Side-chain edits in a minibinder against PurS

The target was the bacterial phosphoribosylformylglycinamidine synthase subunit PurS.

Target sequence: MQFACEIIISPRSDILDPEGDAIGRSLARLNFSGASEVRVGKYMTLQVEADSAEQARERVGEMCKALLVNPITEDYEVSVNQL

Starting binder sequence: GYIEIDIDVPGGQSVESELSKKTGELSVEPYENEDASEKDKEFFDDFVDFLLKVKKSYNKQAKEAKKKGVDLDLFARRQAQRLISAANIYLYFQ

Computed backbone of the complex, before any changes:
């Protein structure tokens, strides 16, 4: 079975996000007030062959640990939908 | 080895930074120009403040990475990518 998988990767909430901080400082220089705590993440999609949604989620989780997600600086969420 | 990230800033100013592949730690060395305009000096000061905050955060993360036994060379390369991206964003609107 084929599954459409979505991965939302975000910086850990307890660390500084350099990209978010840079954007926040740039917004202030451009006179956009009222913006704070800018956070920048990644949104990924892929298709996975698996026997079940549970297996698909497990396989994507291993991909995240091995390559897609920085285990020190990032959190991630995975959703799967059968195609 | 080290990953060197050298950044030119308006007003003849620059920052030399390095990420250690062995520890994942970031060092930051600013080079100000006393002859730069007040506007360029103010921008440089804010950029240096930004990098010093990144350094503090990165060095705390490097301690965690070492404790967890991750590949520190890969960790340093990922941290370099984050720093380069953030610096580009910061400098885009100058």
């Amino acid at each position: 079975m084929q599954f459409a998988c979505e991965i939302i990767i975000s910086p850990r909430s307890d660390i500084l996000d350099p990209e978010g901080d840079a954007i926040g400082r740039s917004l202030a220089r451009l006179n956009f007030s009222g913006a704070s705590e800018v956070r920048v993440g990644k949104y990924m999609t892929l298709q996975v062959e698996a026997d079940s949604a549970e297996q698909a989620r497990e396989r994507v989780g291993e991909m995240c640990k091995a390559l897609l997600v920085n285990p020190i600086t990032e959190d991630y969420e995975v959703s799967v939908n059968q195609l | 080895g080290y990953i060197e990230i050298d950044i030119d800033v308006p007003g003849g100013q620059s920052v030399e930074s390095e990420l250690s592949k062995k520890t994942g730690e970031l060092s930051v060395e600013p080079y100000e120009n006393e002859d730069a305009s007040e506007k360029d000096k103010e921008f440089f000061d804010d950029f240096v403040d930004f990098l010093l905050k990144v350094k503090k955060s990165y060095n705390k993360q490097a301690k965690e990475a070492k404790k967890k036994g991750v590949d520190l060379d890969l960790f340093a390369r990922r941290q370099a990518q984050r720093l380069i991206s953030a610096a580009n964003i910061y400098l885009y609107f100058q």

However believable they seem, all structures and binding effects described here were computed, not measured.

1. The first variant made the binder edits F50L and S85R. In helix 1, F50 had rested against target P18, D21, A22 and R25; in helix 2, S85 had hydrogen-bonded to target E19. The variant outperformed the starting design in silico and became the running best. L50 kept its neighbors except target P18, and R85 formed a salt bridge with target E19. Charge pairing may have helped, but the edits were not tested separately.

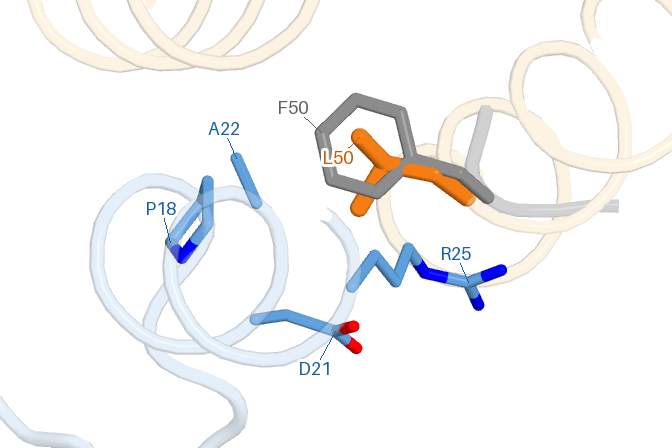
F50L beside target P18, D21, A22 and R25, with the old side chain gray, the new one orange and target residues blue. These views use one predicted model apiece and draw its polar contacts as dashes; the text counts only contacts that most of the models share.

2. F43K changed a helix 1 residue lying against target R29, and V70I a loop residue touching target I72. Predicted affinity decreased, and both edits were dropped. I70 kept its contact, whereas K43 found no lasting partner, perhaps because lysine and the target arginine repel.

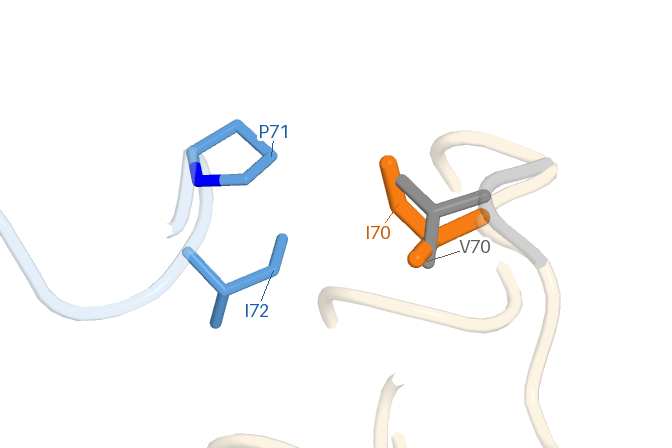
V70I with target P71 and I72.

3. F75M and R85M altered helix 2, where F75 had met target I72 and R85 had paired with target E19. This variant scored far below the running best and was discarded. M75 only grazed the target, M85 could form no salt bridge, and binder R82 lost its hydrogen bond to the target L16 backbone. Helix 2 probably sat less snugly.

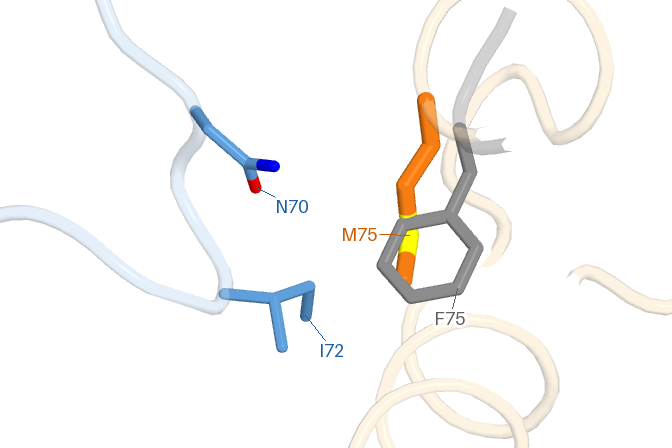
F75M with target N70 and I72.

4. K68V and F75L replaced two neighbors of target I72, while I89Q replaced a helix 2 residue nestled against target E19, A22 and I23. The set was predicted to be highly damaging and was rejected. V68 and L75 scarcely reached the target, and Q89 lost target E19. Reduced nonpolar contact was a plausible cause.

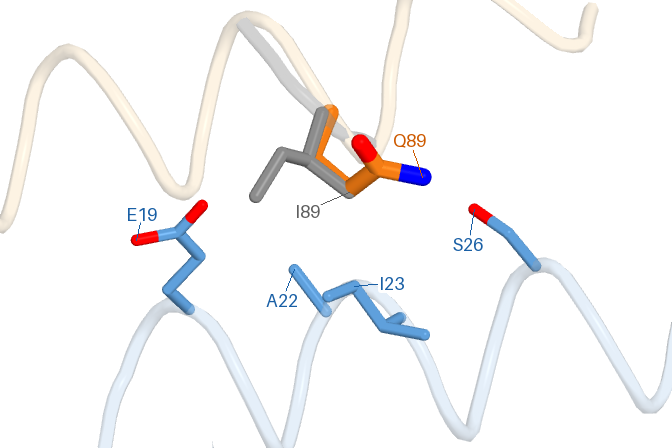
I89Q with target E19, A22, I23 and S26.

5. I7V, K68R and Y90M came next. Strand residue I7 had no persistent target contact, K68 touched target I72, and Y90 leaned on target R25 while hydrogen-bonding to target R29. The edits were predicted to be tolerated, without gain, and were not kept. R68 bonded to the target P71 backbone but approached the like-charged target R12. M90 exchanged its hydrogen bond for contact with target A22, so gains and losses may have balanced.

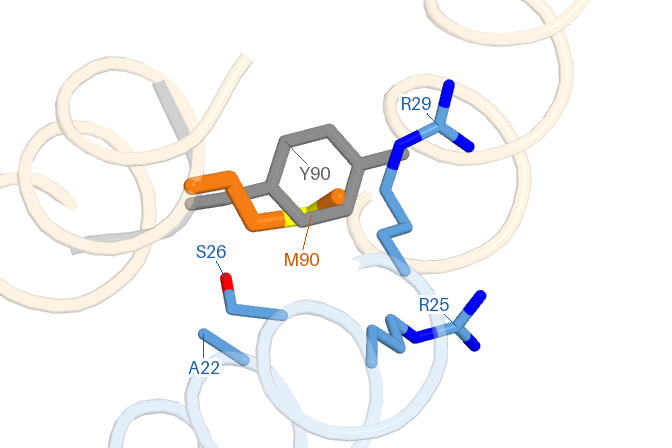
Y90M with target A22, R25, S26 and R29.

6. D49N, A65V and Y90H changed a salt-bridge partner of target R25, a neighbor of target I72 and the tyrosine spanning target R25 and R29. The variant underperformed in silico and was set aside. V65 and H90 preserved their contacts, but N49 offered target R25 only a neutral hydrogen bond. The missing charge may have mattered, as may the withdrawal of binder E64 and K68 from target I72.

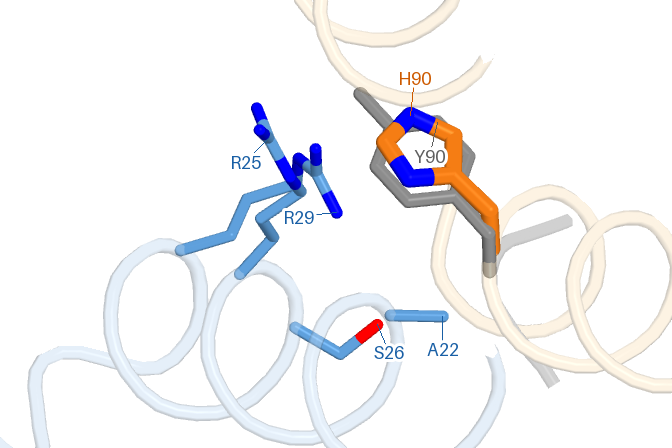
Y90H with target A22, R25, S26 and R29.

7. A65V was combined with R78M and R85E. A65 had touched target I72, R78 in helix 2 had hydrogen-bonded to the target L67 backbone, and R85 had paired with target E19. Predicted affinity decreased sharply, and none was retained. V65 kept its contact, but M78 lost the hydrogen bond and E85 placed a negative charge beside target E19. Either could have unsettled helix 2, where binder R82 also lost its contacts.

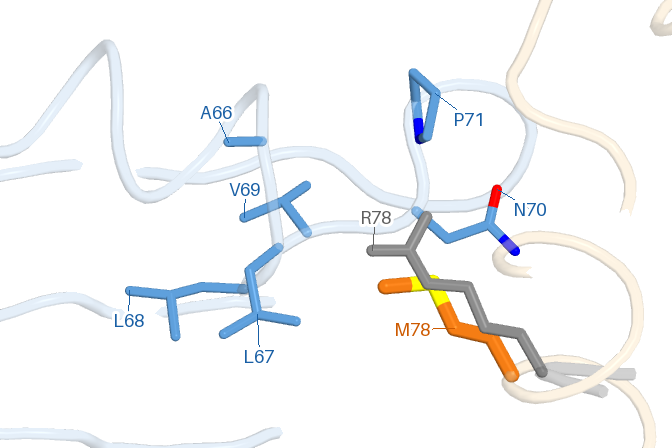
R78M with target A66, L67, L68, V69, N70 and P71.

8. E18R, Q61L and Y90M were made together. Binder strand residue E18 had no regular target partner, Q61 in helix 1 touched target I72, and Y90 met target R25 and R29. The variant scored above the running best and replaced it. R18 stayed off the interface, L61 reached target I15, and M90 lay against target A22 and R25. Since Y90M had been part of a neutral variant, the leucine's hydrophobic contact was an attractive, though unproven, explanation.

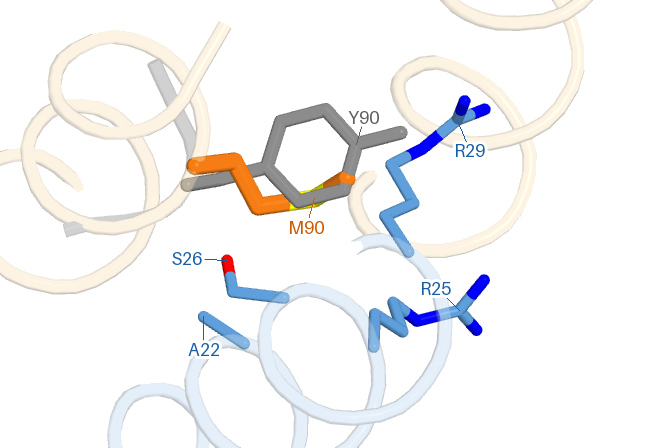
Y90M with target A22, R25, S26 and R29.

9. D46W replaced a helix 1 aspartate salt-bridged to target R25 and R29, and R78K replaced the arginine bonded to the target L67 backbone. The pair underperformed severely in silico and was dropped. K78 kept that bond and added one to the target V69 backbone, while W46 touched both target arginines without balancing their charge. The lost salt bridges seemed the likelier cause.

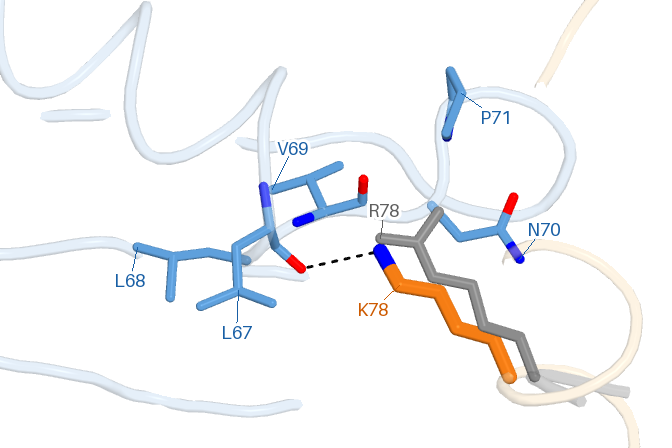
R78K with target L67, L68, V69, N70 and P71.

10. D46N, L50I and F93I changed the same aspartate, the leucine against target D21, A22 and R25, and a helix 2 residue touching target S26. Predicted affinity decreased, so the running best stood. I50 held the same contacts, and I93 added target R29 and L30. N46 hydrogen-bonded to target R25 but formed no salt bridges, again suggesting a need for negative charge there.

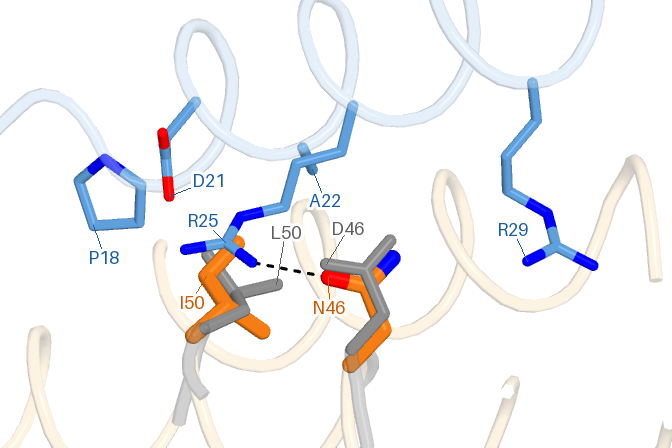
L50I and D46N with target P18, D21, A22, R25 and R29.

11. K53R and Y58Q altered helix 1, where K53 sat near the like-charged target R25 and Y58 brushed target P18. The variant scored level with the running best and was not adopted. R53 gained contact with target L16 and a salt bridge to target D21, while Q58 made no lasting contact. Continued repulsion from target R25 may have limited any benefit.

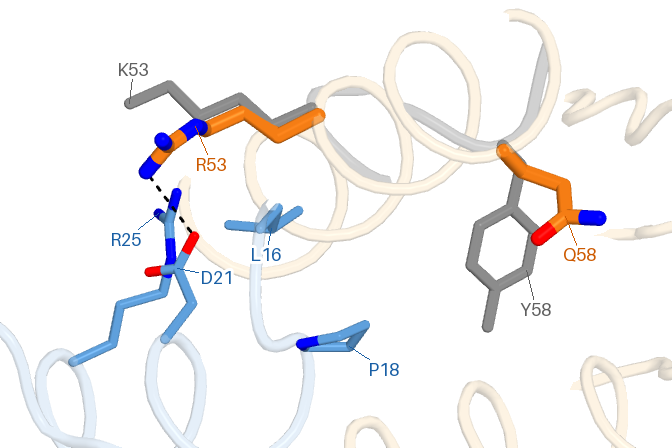
K53R and Y58Q with target L16, P18, D21 and R25.

12. Q79N shortened a helix 2 residue that skimmed target T73, and M90D replaced the methionine against target A22 and R25. The pair was predicted to be very damaging and was discarded. N79 changed little. D90 paired with target R29 but gave up the methionine's packing, and binder D46 lost its salt bridges. The new acid may have competed with the existing one.

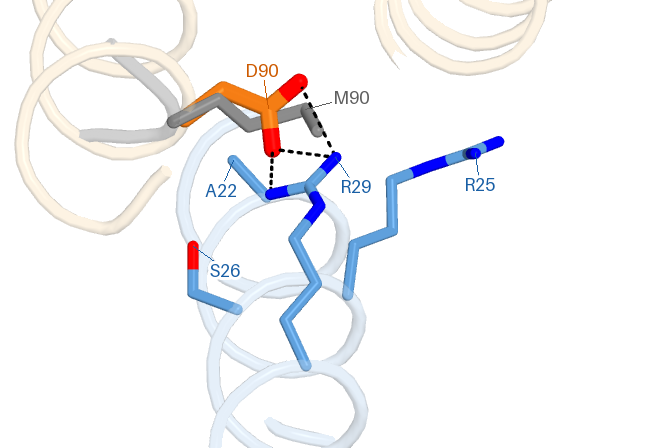
M90D with target A22, R25, S26 and R29.

13. S57P changed a helix 1 residue touching target L16, and I89M the isoleucine against target E19, A22 and I23. The variant scored below the running best and was rejected. P57 kept its contact, although proline tends to strain a helix. M89 gained a backbone hydrogen bond with target S26 but left target A22, possibly fitting less closely than the branched isoleucine.

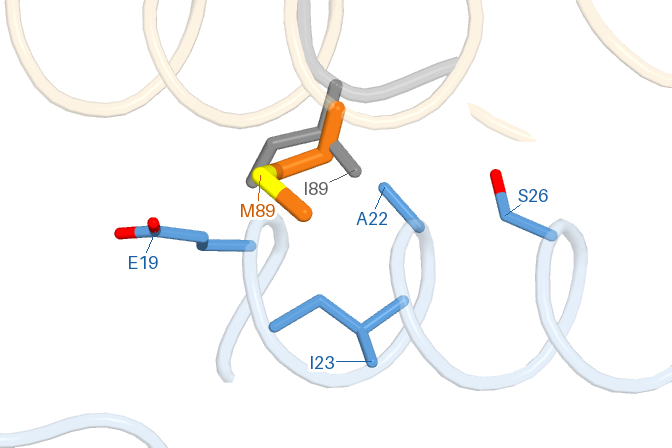
I89M with target E19, A22, I23 and S26.

14. L50V and F75L shrank side chains that met target D21, A22 and R25 and target I72, respectively. Predicted affinity decreased greatly, and neither edit was kept. L75 still touched target I72, but V50 reached only target R25, and binder D46 lost its backbone hydrogen bond to that arginine. Valine was probably too short, though the loss of the aromatic ring could also have contributed.

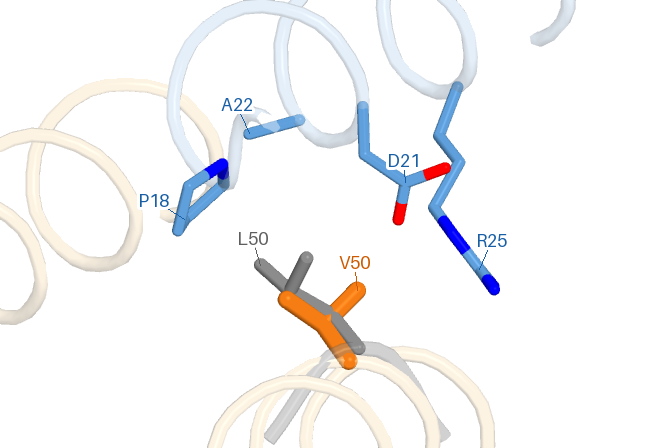
L50V with target P18, D21, A22 and R25.

15. F43E, D49E and A86V changed residues facing target R29, R25 and P18, in that order. The variant fell far below the running best in silico and was abandoned. E43 still touched target R29, E49 kept the salt bridge, and V86 added contact with target E19. Binder R82, however, lost its bond to the target L16 backbone, suggesting that extra bulk one helical turn away had displaced it.

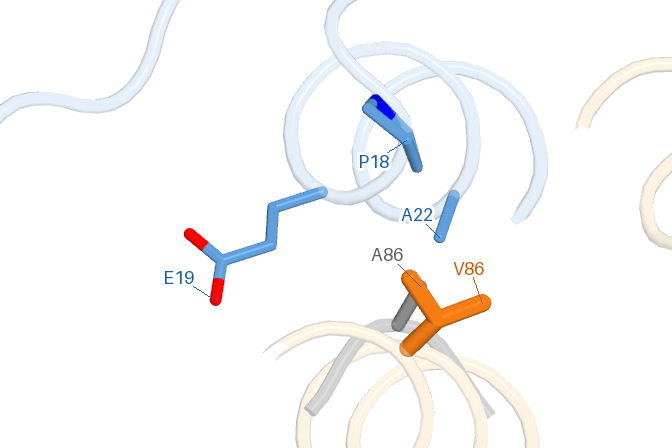
A86V with target P18, E19 and A22.

16. E42A changed a helix 1 residue with a backbone hydrogen bond to target R29, and D73K a binder helix 2 residue with no stable target contact. The pair was predicted to be advantageous and gave the new running best. A42 kept the bond, K73 stayed clear of the target, and binder D46 gained packing against target R25, while binder R85 lost its salt bridge. These contacts did not readily explain the gain.

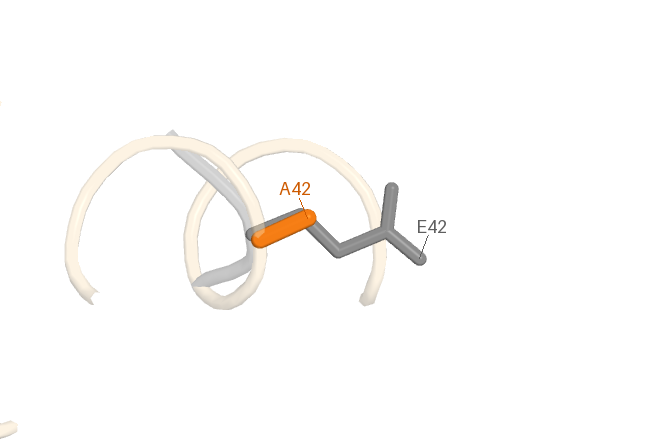
E42A, with no target residue near enough to be drawn.

17. Y58F and K68R altered helix 1 residues that lightly touched target P18 and I72, respectively. Predicted affinity was essentially unchanged, and the running best stayed. F58 settled against target P18, while R68 met target I72 and bonded to the target P71 backbone. These peripheral contacts apparently added little.

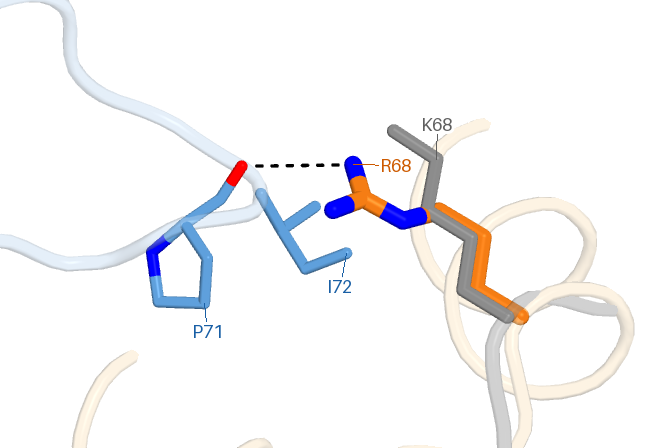
K68R with target P71 and I72.

18. S57T, L61F and I89Q replaced residues against target L16, target I15 and I72, and target E19, A22 and I23, respectively. The variant underperformed by a wide margin in silico and was dropped. T57 kept its contact and F61 added target T73, but binder R82 lost its bond to the target L16 backbone. Q89 again lost target E19, despite gaining a backbone bond with target S26. Crowding by phenylalanine or the polarity of glutamine might have been responsible.

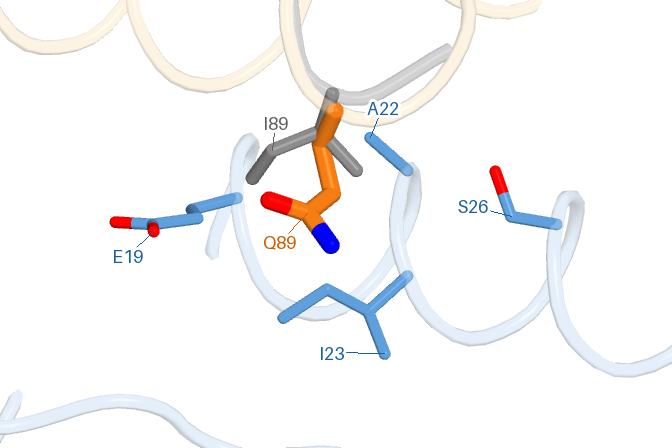
I89Q with target E19, A22, I23 and S26.

19. D46E, R85S and A86L changed the partner of target R25 and R29 and the neighbors of target E19 and P18. They were predicted to be strongly damaging and were not retained. E46 kept its salt bridges but lost the backbone hydrogen bond, S85 hydrogen-bonded to target E19, and L86 still touched target P18. Binder R82 turned from the target L16 backbone toward target D17 and E19, perhaps crowded out once more.

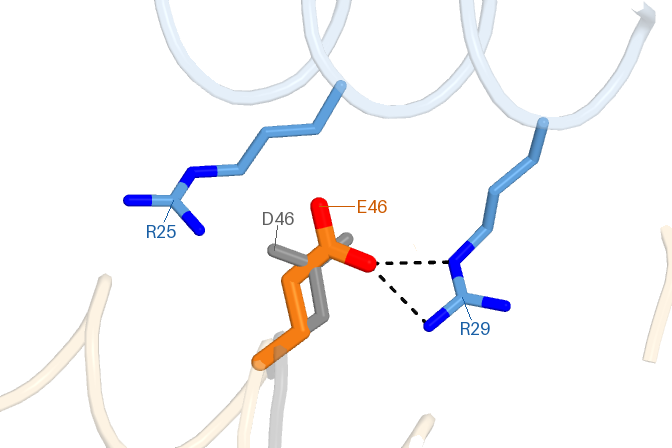
D46E with target R25 and R29.

The best design overall was variant 16, carrying E18R, E42A, F50L, Q61L, D73K, S85R and Y90M. It scored far above the starting design, and its interface was predicted with confidence.

Final binder sequence: GYIEIDIDVPGGQSVESRLSKKTGELSVEPYENEDASEKDKAFFDDFVDLLLKVKKSYNKLAKEAKKKGVDLKLFARRQAQRLIRAANIMLYFQ

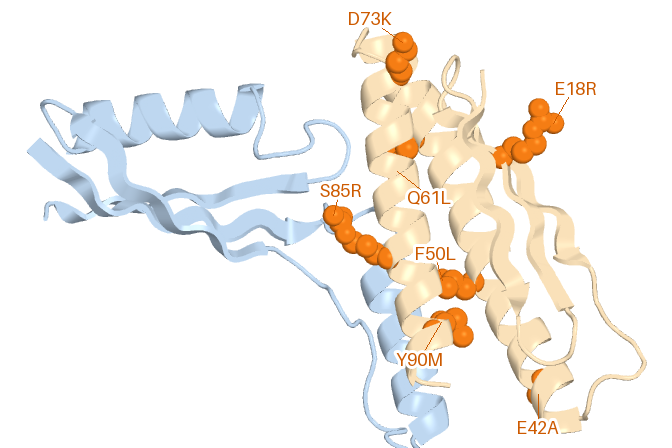
The final complex, with the target pale blue, the binder pale orange and side chains that differ from the start as orange spheres.

Because edits always came in groups, preferences at single positions remained inferences. The predictions favored short acidic side chains at binder D46 and D49, facing target R25 and, for D46, target R29, with aromatic binder F43 alongside. They also favored nonpolar side chains of fitting size: binder L50, I89 and M90 around target A22, L61 against target I15 and I72, and F75 against target I72.

In helix 2, the predictions favored binder R78 and R82 bonding to the backbones of target L67 and L16, a small A86 beside target P18, and R85 near target E19, although its salt bridge did not persist. Every variant in which binder R82 lost its backbone bond scored far lower.

Changes to avoid, by these predictions, included neutralizing binder positions 46 or 49, shrinking 50 or 75, enlarging 86, and placing glutamine at 89 or an acid at 85 or 90. Extra contacts from binder positions 53, 58 and 68 brought no evident computed benefit.